User: The target is a phage ABA sandwich domain-containing protein from Pseudomonadota: MDDRELLELAAKAAGIVVQWKEDGRSFQVVRGLPFTWNPLTDDGDALRLAAGLCLNVLSSEACVVVEDEKGVECIEYFYGPEDYTSGWRRAIVRAAAAIGRAM

The starting binder is an antibody Fv: VH: QVQLVQSGAEVKKPGASVKVSCKASGYTFTDYHMHWVRQAPGQGLEWMGYIRPDSGGTSYHQNFKDRVTMTRDTSISTAYMELSRLRSDDTAVYYCARGKKPPGESGILAIWGQGTTVTVSS VL: DIVMSQSPSSLSASVGDRVTITCKSSQSLYHYHLKKNFLAWYQQKPGKSPKLLIYWASTRESGVPDRFSGSGSGTDFTLTISSLQPEDFATYYCQQFYSGITFGQGTKLEIK

A model of the two together, with the target as the first chain:
């Protein structure tokens, strides 16, 4: 699943209509104004996505597990601290996308 | 058959750089992570870092991050490790090693190259 | 780094002996959610590349003889060779992959 499909499904789960600029950047429109929205690359967008969907984030030095109460589970593995934040964001987006796919 | 074939032995002077290649065959190169591990004469194994060939993303052990660069060329299924500012204690056999299938098993080093001897002497 | 300590550093044994090598990590390698220990064992013969024997502490890699077994959890792990063969002369390494990768210092096994 490519990143565009992930972001569209994650947005669906969050009740967001994601839109795309010609250069490939993703955004949402709030009260007529465009705001960049990409939880794969933005820590704040990822945190708000996880919080809004009530995802549990269970992290260790080896991996992060992101899950909900209904059986969605996504795992991203680490091989050093450079993987931590990008792995968190990806696990959150993958979990959100799984919720959106089921909707 | 899965195989990792490394470049030949190198002799370098202190202060130089060395670039070791690791050509993969028998599997989809971009589906697996590639690690580099070295072994000084008579010593144990020392992990240096890894590369994700699909993205080119890397993570390096703290002892090497100032001096190591890991790259790949997906068109020829080849990973590279370059170590700069060589010193005599960098004399070692350098291995590439492929992890088992992601996710979760990429740190389990199932397939190893034959090793490349790098000798650093004045 | 997670420090991996092997014991003994070397040992000699006869063909047919049961051999036990231990490995201790400076922190737990057990993941509560995955219910797995992030530990592997390797064999290295002189002049050769390491060969994977055991992963997830107790899972034998394909093609590895069943006389090799791994056990333990948390911080204490054991590699056992139930009936030593002449081809088992080698150095054995444990490896953690919980946080980065580190190896034990090795255990040299010599056949009498």
């Amino acid at each position: 699943m490519d990143d565009r499909e992930l972001l569209e499904l994650a947005a669906k789960a969050a009740g967001i209509v994601v839109q795309w600029k010609e250069d490939g950047r993703s955004f949402q429109v709030v009260r007529g104004l465009p705001f960049t929205w990409n939880p794969l690359t933005d820590d704040g967008d990822a945190l708000r996505l996880a919080a809004g969907l009530c995802l549990n984030v269970l992290s260790s030095e080896a991996c992060v597990v992101v899950e909900d109460e209904k059986g969605v589970e996504c795992i991203e593995y680490f091989y050093g601290p450079e993987d931590y934040t990008s792995g968190w964001r990806r696990a959150i987006v993958r979990a959100a996308a799984a919720i959106g796919r089921a909707m | 058959q899965v195989q990792l074939v490394q470049s030949g032995a190198e002799v370098k002077k202190p202060g130089a750089s060395v670039k070791v290649s690791c050509k993969a065959s028998g599997y989809t190169f971009t589906d697996y992570h590639m690690h580099w591990v070295r072994q000084a004469p008579g010593q144990g194994l020392e992990w240096m870092g890894y590369i994700r060939p699909d993205s080119g993303g890397t993570s390096y052990h703290q002892n090497f991050k100032d001096r190591v660069t890991m790259t790949r060329d997906t068109s020829i299924s080849t990973a590279y490790m370059e170590l700069s500012r060589l010193r005599s204690d960098d004399t070692a056999v350098y291995y590439c090693a492929r992890g088992k299938k992601p996710p979760g098993e990429s740190g389990i080093l199932a397939i190893w190259g034959q090793g490349t001897t790098v000798t650093v002497s004045s | 780094d997670i420090v991996m300590s092997q014991s003994p550093s070397s040992l000699s044994a006869s063909v047919g002996d049961r051999v036990t090598i231990t490995c201790k990590s400076s922190q737990s390698l057990y993941h509560y959610h995955l219910k797995k220990n992030f530990l592997a064992w390797y064999q290295q013969k002189p002049g050769k590349s390491p060969k994977l024997l055991i992963y997830w502490a107790s899972t034998r890699e394909s093609g590895v003889p069943d006389r090799f077994s791994g056990s333990g959890s948390g911080t204490d792990f054991t590699l056992t060779i139930s009936s030593l063969q002449p081809e088992d002369f080698a150095t054995y390494y444990c490896q953690q992959f919980y946080s980065g990768i580190t190896f034990g210092q090795g255990t040299k096994l010599e056949i009498k």

How does it sit on the target?

Reply: It has no reliably predicted placement. All structures and binding effects here are inferred by computation, not observed. H: and L: mark the binder's heavy and light chains, each numbered sequentially; unprefixed residues belong to the target.

User: What does L:H33L do in CDR-L1?

Reply: The histidine has no assignable contacts. The variant underperforms in silico, so the start remains the incumbent, the best design so far. The pose is still uncertain, leaving no structural explanation.

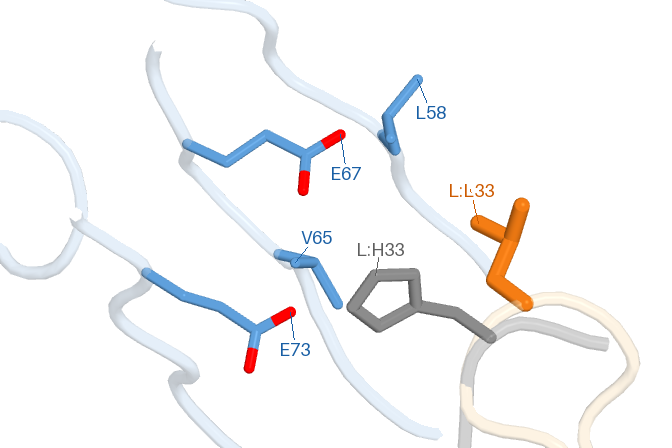
L:H33L near Leu58, Val65, Glu67 and Glu73, with the old side chain gray, the new orange and target residues blue. In every panel, a dashed line is a polar contact in that particular model; a bond that most other predictions lack is treated as absent in the text.

User: And the combination L:H31D/L:H33L/L:G100F?

Reply: These CDR-L1 and CDR-L3 positions start without defined partners. Predicted affinity rises, making this the incumbent. L:Asp31 hydrogen-bonds to Ser60, L:Leu33 rests against Leu58, Ser59, Ser60, Cys63 and Val65, and L:Phe100 covers Gly80 and Pro81. Leucine suits that partly hydrophobic strand surface, but apparently needs one or both companion substitutions to help.

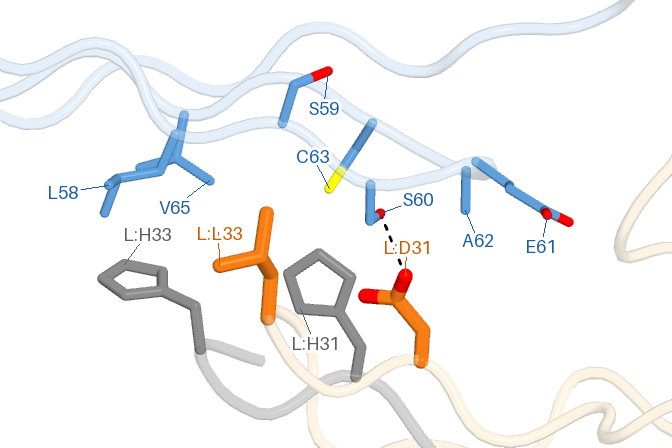
L:H31D/L:H33L with Leu58, Ser60, Cys63 and Val65.

User: What about H:G104R/L:D31M?

Reply: H:Gly104 in CDR-H3 makes a backbone hydrogen bond to Tyr79, while L:Asp31 bonds to Ser60. This is a far poorer predicted binder, with no dependable pose. Methionine probably cannot replace aspartate's hydrogen bond, though arginine's bulk and charge may also matter.

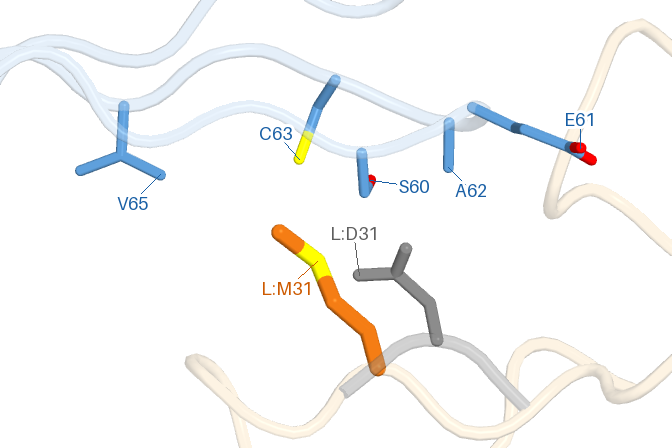
L:D31M beside Ser60, Glu61 and Ala62.

User: How does H:H33Q/L:L34W/L:F100W fare?

Reply: H:His33 in CDR-H1 touches Tyr79, L:Leu34 in CDR-L1 meets Cys63 and Tyr77, and L:Phe100 covers Gly80 and Pro81. The predicted loss is large, and the placement becomes uncertain. Two tryptophans may crowd the interface, but their effects are inseparable from the glutamine's.

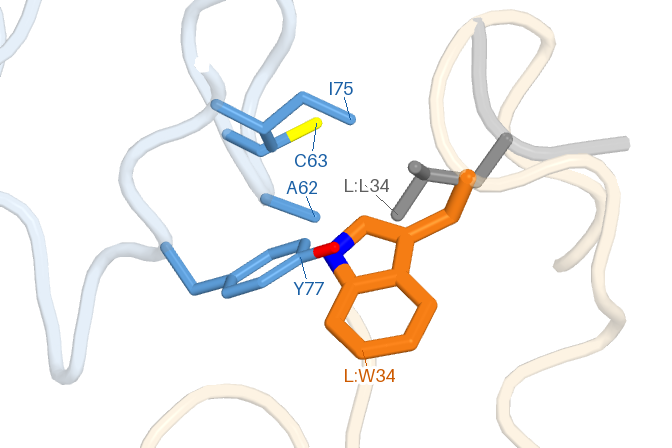
L:L34W among Ala62, Cys63, Ile75 and Tyr77.

User: And L:Y98K in CDR-L3?

Reply: The tyrosine lies against the target loop at Glu61 and Ala62. Its replacement is computed to be unfavorable. Lysine keeps Ala62 and forms a salt bridge with Glu61, while H:Ser106 and the L:Phe100 backbone gain hydrogen bonds to Tyr79. These polar contacts may not repay the lost aromatic packing and the cost of shedding water.

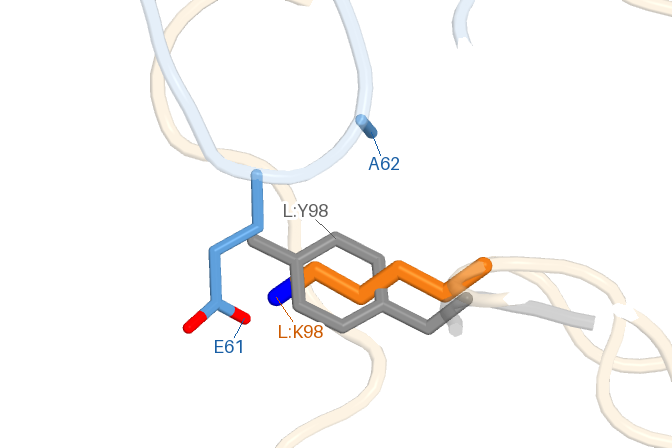
L:Y98K with Glu61 and Ala62.

User: What happens with L:D31H/L:L33N?

Reply: The aspartate bonds to Ser60, and the leucine covers the patch around Leu58 and Val65. Predicted affinity falls sharply. No clear pose remains; polar asparagine plausibly suits that patch poorly, and histidine may not reproduce the bond.

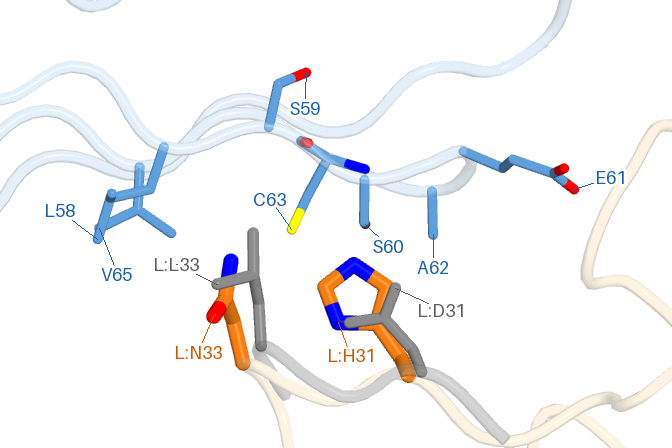
L:D31H/L:L33N laid onto the earlier design's pose, near Leu58, Ser60 and Val65.

User: And H:P102I/H:S106Y/L:L33W?

Reply: In CDR-H3, H:Pro102 grazes Tyr79 and H:Ser106 rests on it; L:Leu33 occupies its strand patch. The variant underperforms badly in silico and cannot be placed reliably. All three side chains grow, so crowding is a possible cause.

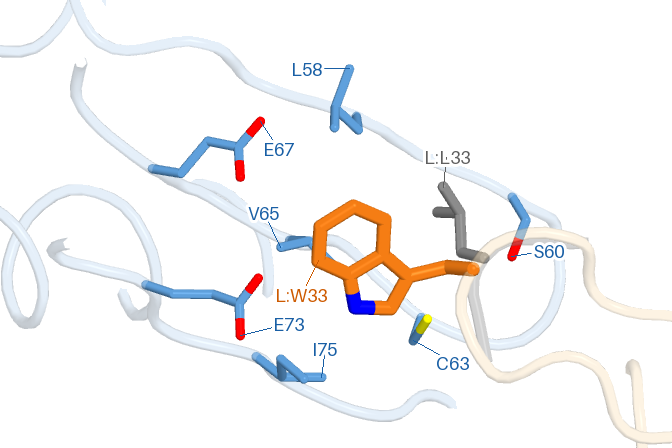
L:L33W near Leu58, Cys63, Val65 and Ile75.

User: What does H:S55A/H:G104L do?

Reply: H:Ser55 in CDR-H2 has no consistent partner, and H:Gly104 has its backbone bond to Tyr79. The pair brings a predicted gain and is carried forward. H:Ala55 stays unengaged, while H:Leu104 meets Ile75. H:His33 and H:His35 gain hydrogen bonds to Tyr79, and the L:Phe97 backbone gains one to Tyr77. The H:Arg52 salt bridge to Asp83 disappears, as does packing of H:Pro103 and L:Leu34 against Tyr77. Hydrophobic pairing with Ile75 may reseat the binder, though neither substitution is tested alone.

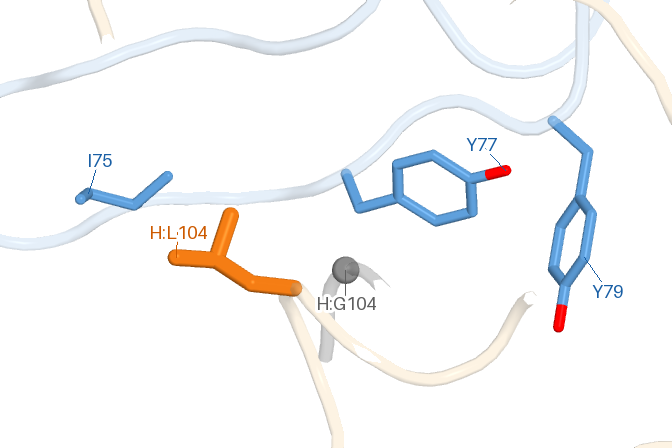
H:G104L with Ile75, Tyr77 and Tyr79.

User: How about L:F97W in CDR-L3?

Reply: The phenylalanine lies against Tyr77 and bonds to it through its own backbone. This variant outperforms the incumbent in silico and replaces it. Tryptophan keeps both interactions, while L:Leu34 loses contact with Ile75. The broader ring may cover Tyr77 better, although the contacts alone do not explain the gain.

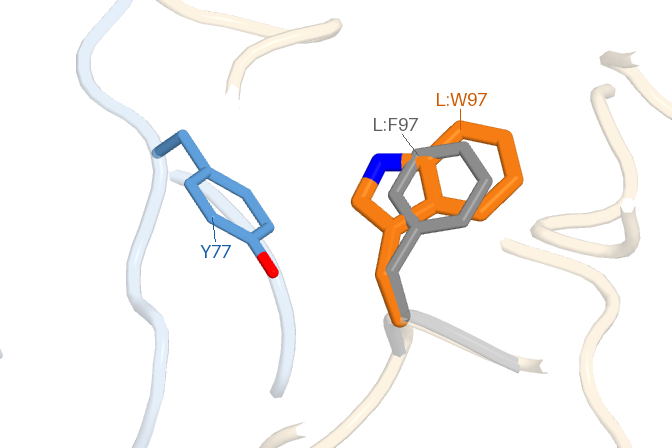
L:F97W beside Tyr77.

User: And H:Y50V/L:D31G?

Reply: H:Tyr50 in CDR-H2 leans on Tyr79, and L:Asp31 holds Ser60. Predicted affinity falls steeply, with no trustworthy pose. Shortening both side chains probably removes support at two separate points.

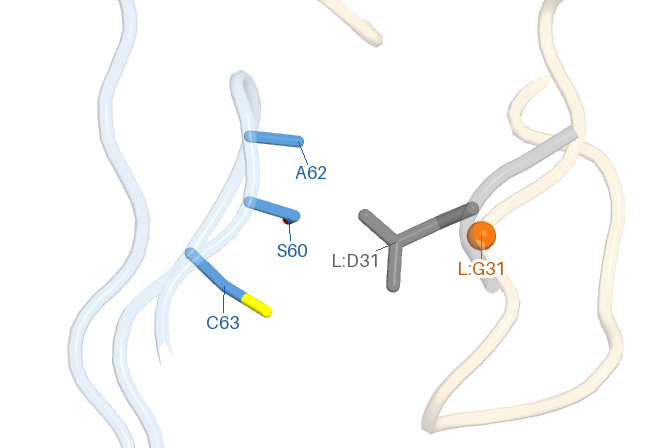
L:D31G laid onto the earlier design's pose, near Ser60, Ala62 and Cys63.

User: What about H:H35L/H:P103E/H:S106Y?

Reply: H:His35 in CDR-H1 touches and hydrogen-bonds to Tyr79, H:Pro103 skims Ile75 through Tyr77, and H:Ser106 now contacts Tyr77. The combination is computed to be strongly unfavorable. H:Leu35 has no stable partner, H:Glu103 meets Tyr77 and H:Tyr106 meets Tyr79. H:Leu104 shifts from Ile75 to Tyr77, L:Phe38 leaves Tyr77, and H:His33 loses its Tyr79 bond. The new packing seemingly cannot replace both histidine bonds and the Ile75 contact.

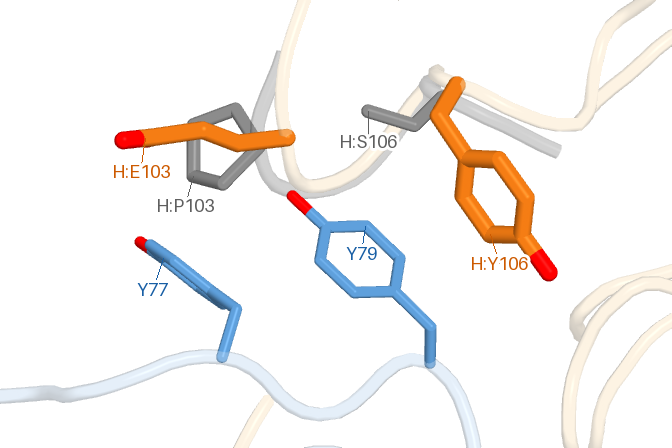
H:P103E/H:S106Y with Tyr77 and Tyr79, the old binder laid onto the new pose.

User: How does L:D31H/L:L33I/L:F100G compare?

Reply: L:Asp31 and L:Leu33 hold the Ser60 region, while L:Phe100 spans Gly80 through Glu82 and bonds backbone to backbone with Tyr79. The result is a much poorer predicted binder with no settled placement. Disturbing both light-chain footholds together is the likely reason.

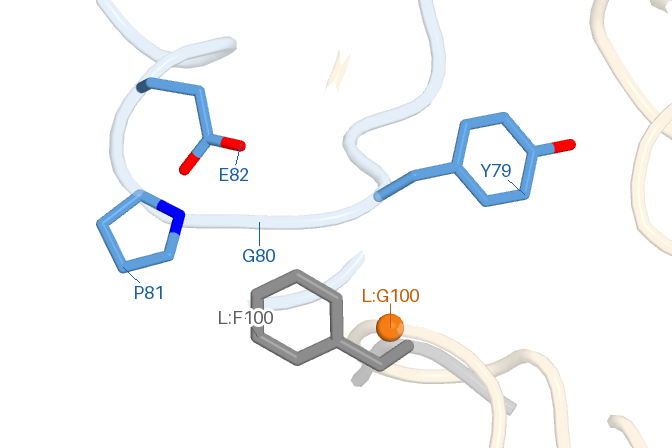
L:F100G near Tyr79, Gly80, Pro81 and Glu82.

User: And L:W97F/L:F100G?

Reply: These rings cover Tyr77 and Gly80 through Glu82, respectively. Restoring the starting residues gives a predicted loss. Both backbone bonds and the Tyr77 packing survive, and L:Ile101 reaches Tyr79, but glycine leaves the Pro81 stretch uncovered and L:Tyr32 releases Ser59 and Ser60. Side-chain surface therefore seems to matter beyond the backbone bonds.

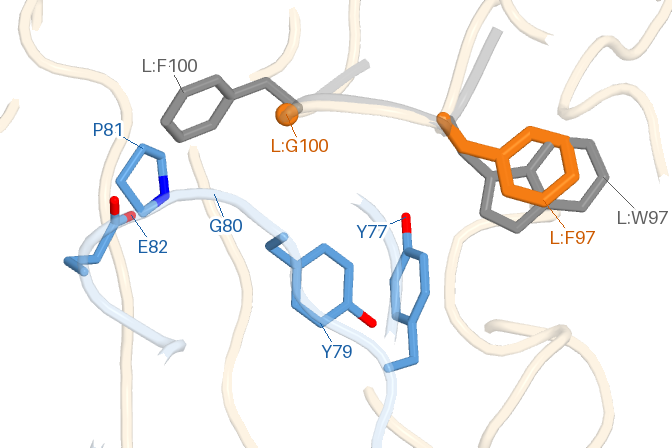
L:W97F/L:F100G with Tyr77, Tyr79 and Pro81.

User: What does H:L104F do?

Reply: The leucine sits against Ile75. With phenylalanine, predicted affinity falls a long way and the pose becomes unreliable. Since designs with glycine or leucine here can both dock, the rigid ring may simply not fit.

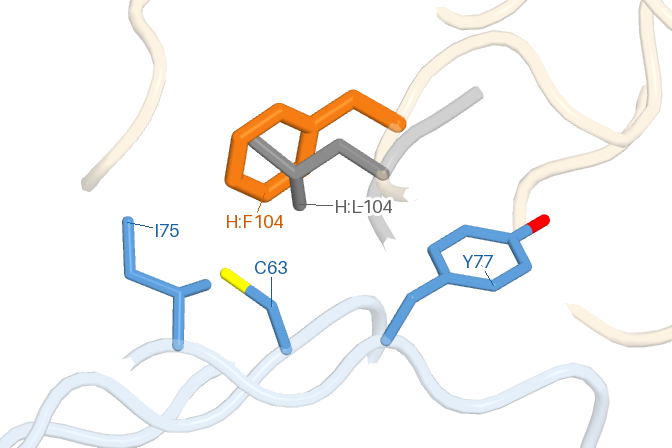
H:L104F near Cys63, Ile75 and Tyr77.

User: And H:H33L?

Reply: This histidine both contacts Tyr79 and hydrogen-bonds to it. The variant underperforms in silico. Leucine retains only the packing, and H:His35 and H:Tyr50 also let go of Tyr79. H:Arg52 and H:Pro102 move against it, and H:Tyr50 bonds to Glu82, apparently without making up for the lost histidine bonds.

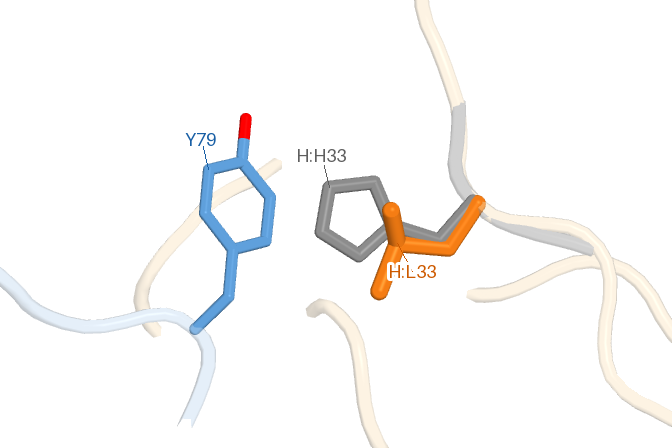
H:H33L beside Tyr79, the old binder laid onto the new pose.

User: What about H:S106G/L:Y32S/L:F100P?

Reply: H:Ser106 touches Tyr77; L:Tyr32 in CDR-L1 contacts Ser60 and bonds to the Ser59 backbone; L:Phe100 engages Tyr79 through Glu82. The predicted loss is large. L:Ser32 finds no lasting contact, and the glycine and proline only brush Tyr79. Lost packing probably contributes, and proline, lacking an amide hydrogen, may disrupt the backbone pairing.

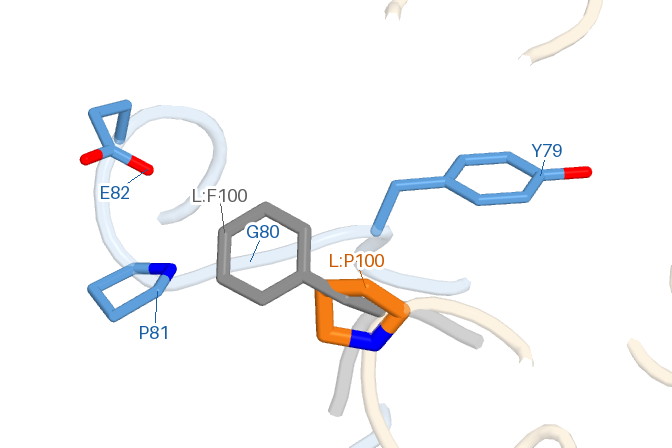
L:F100P with Tyr79, Gly80, Pro81 and Glu82.

User: Which design is best overall?

Reply: The incumbent carrying H:S55A/H:G104L/L:H31D/L:H33L/L:F97W/L:G100F is a far better predicted binder than the start, with moderate confidence in its modelled interface.

Its sequence is: VH: QVQLVQSGAEVKKPGASVKVSCKASGYTFTDYHMHWVRQAPGQGLEWMGYIRPDAGGTSYHQNFKDRVTMTRDTSISTAYMELSRLRSDDTAVYYCARGKKPPLESGILAIWGQGTTVTVSS VL: DIVMSQSPSSLSASVGDRVTITCKSSQSLYDYLLKKNFLAWYQQKPGKSPKLLIYWASTRESGVPDRFSGSGSGTDFTLTISSLQPEDFATYYCQQWYSFITFGQGTKLEIK

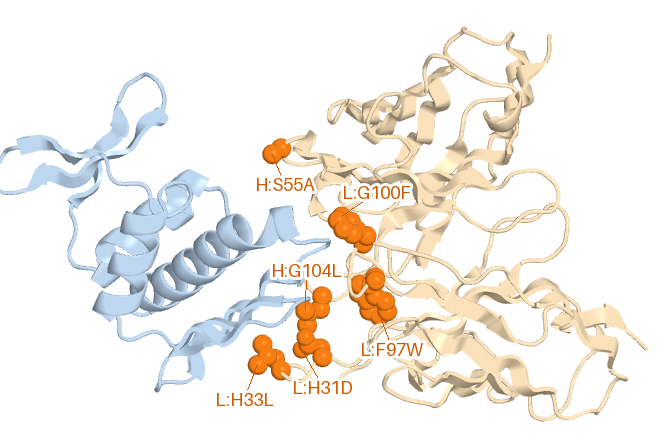
The final complex, with the target pale blue, the binder pale orange and side chains differing from the start as orange spheres.

User: What does this target want from a binder?

Reply: The predictions favor gripping two stretches, Leu58 to Val65 and Ile75 to Glu82. On the first, they favor a short hydrogen-bond acceptor, L:Asp31, at Ser60, aliphatic L:Leu33 on the strands, and aromatic L:Tyr32 and L:Tyr98 along the loop. On the second, they favor aliphatic H:Leu104 against Ile75, broad L:Trp97 against Tyr77, L:Phe100 over Pro81, and hydrogen-bonding H:His33 and H:His35 around Tyr79 alongside H:Tyr50.

Single substitutions argue against phenylalanine at H:104, leucine at H:33 and lysine at L:98. Combined substitutions suggest, less directly, avoiding replacement of L:Asp31, polar or oversized residues at L:33, and glycine or proline at L:100.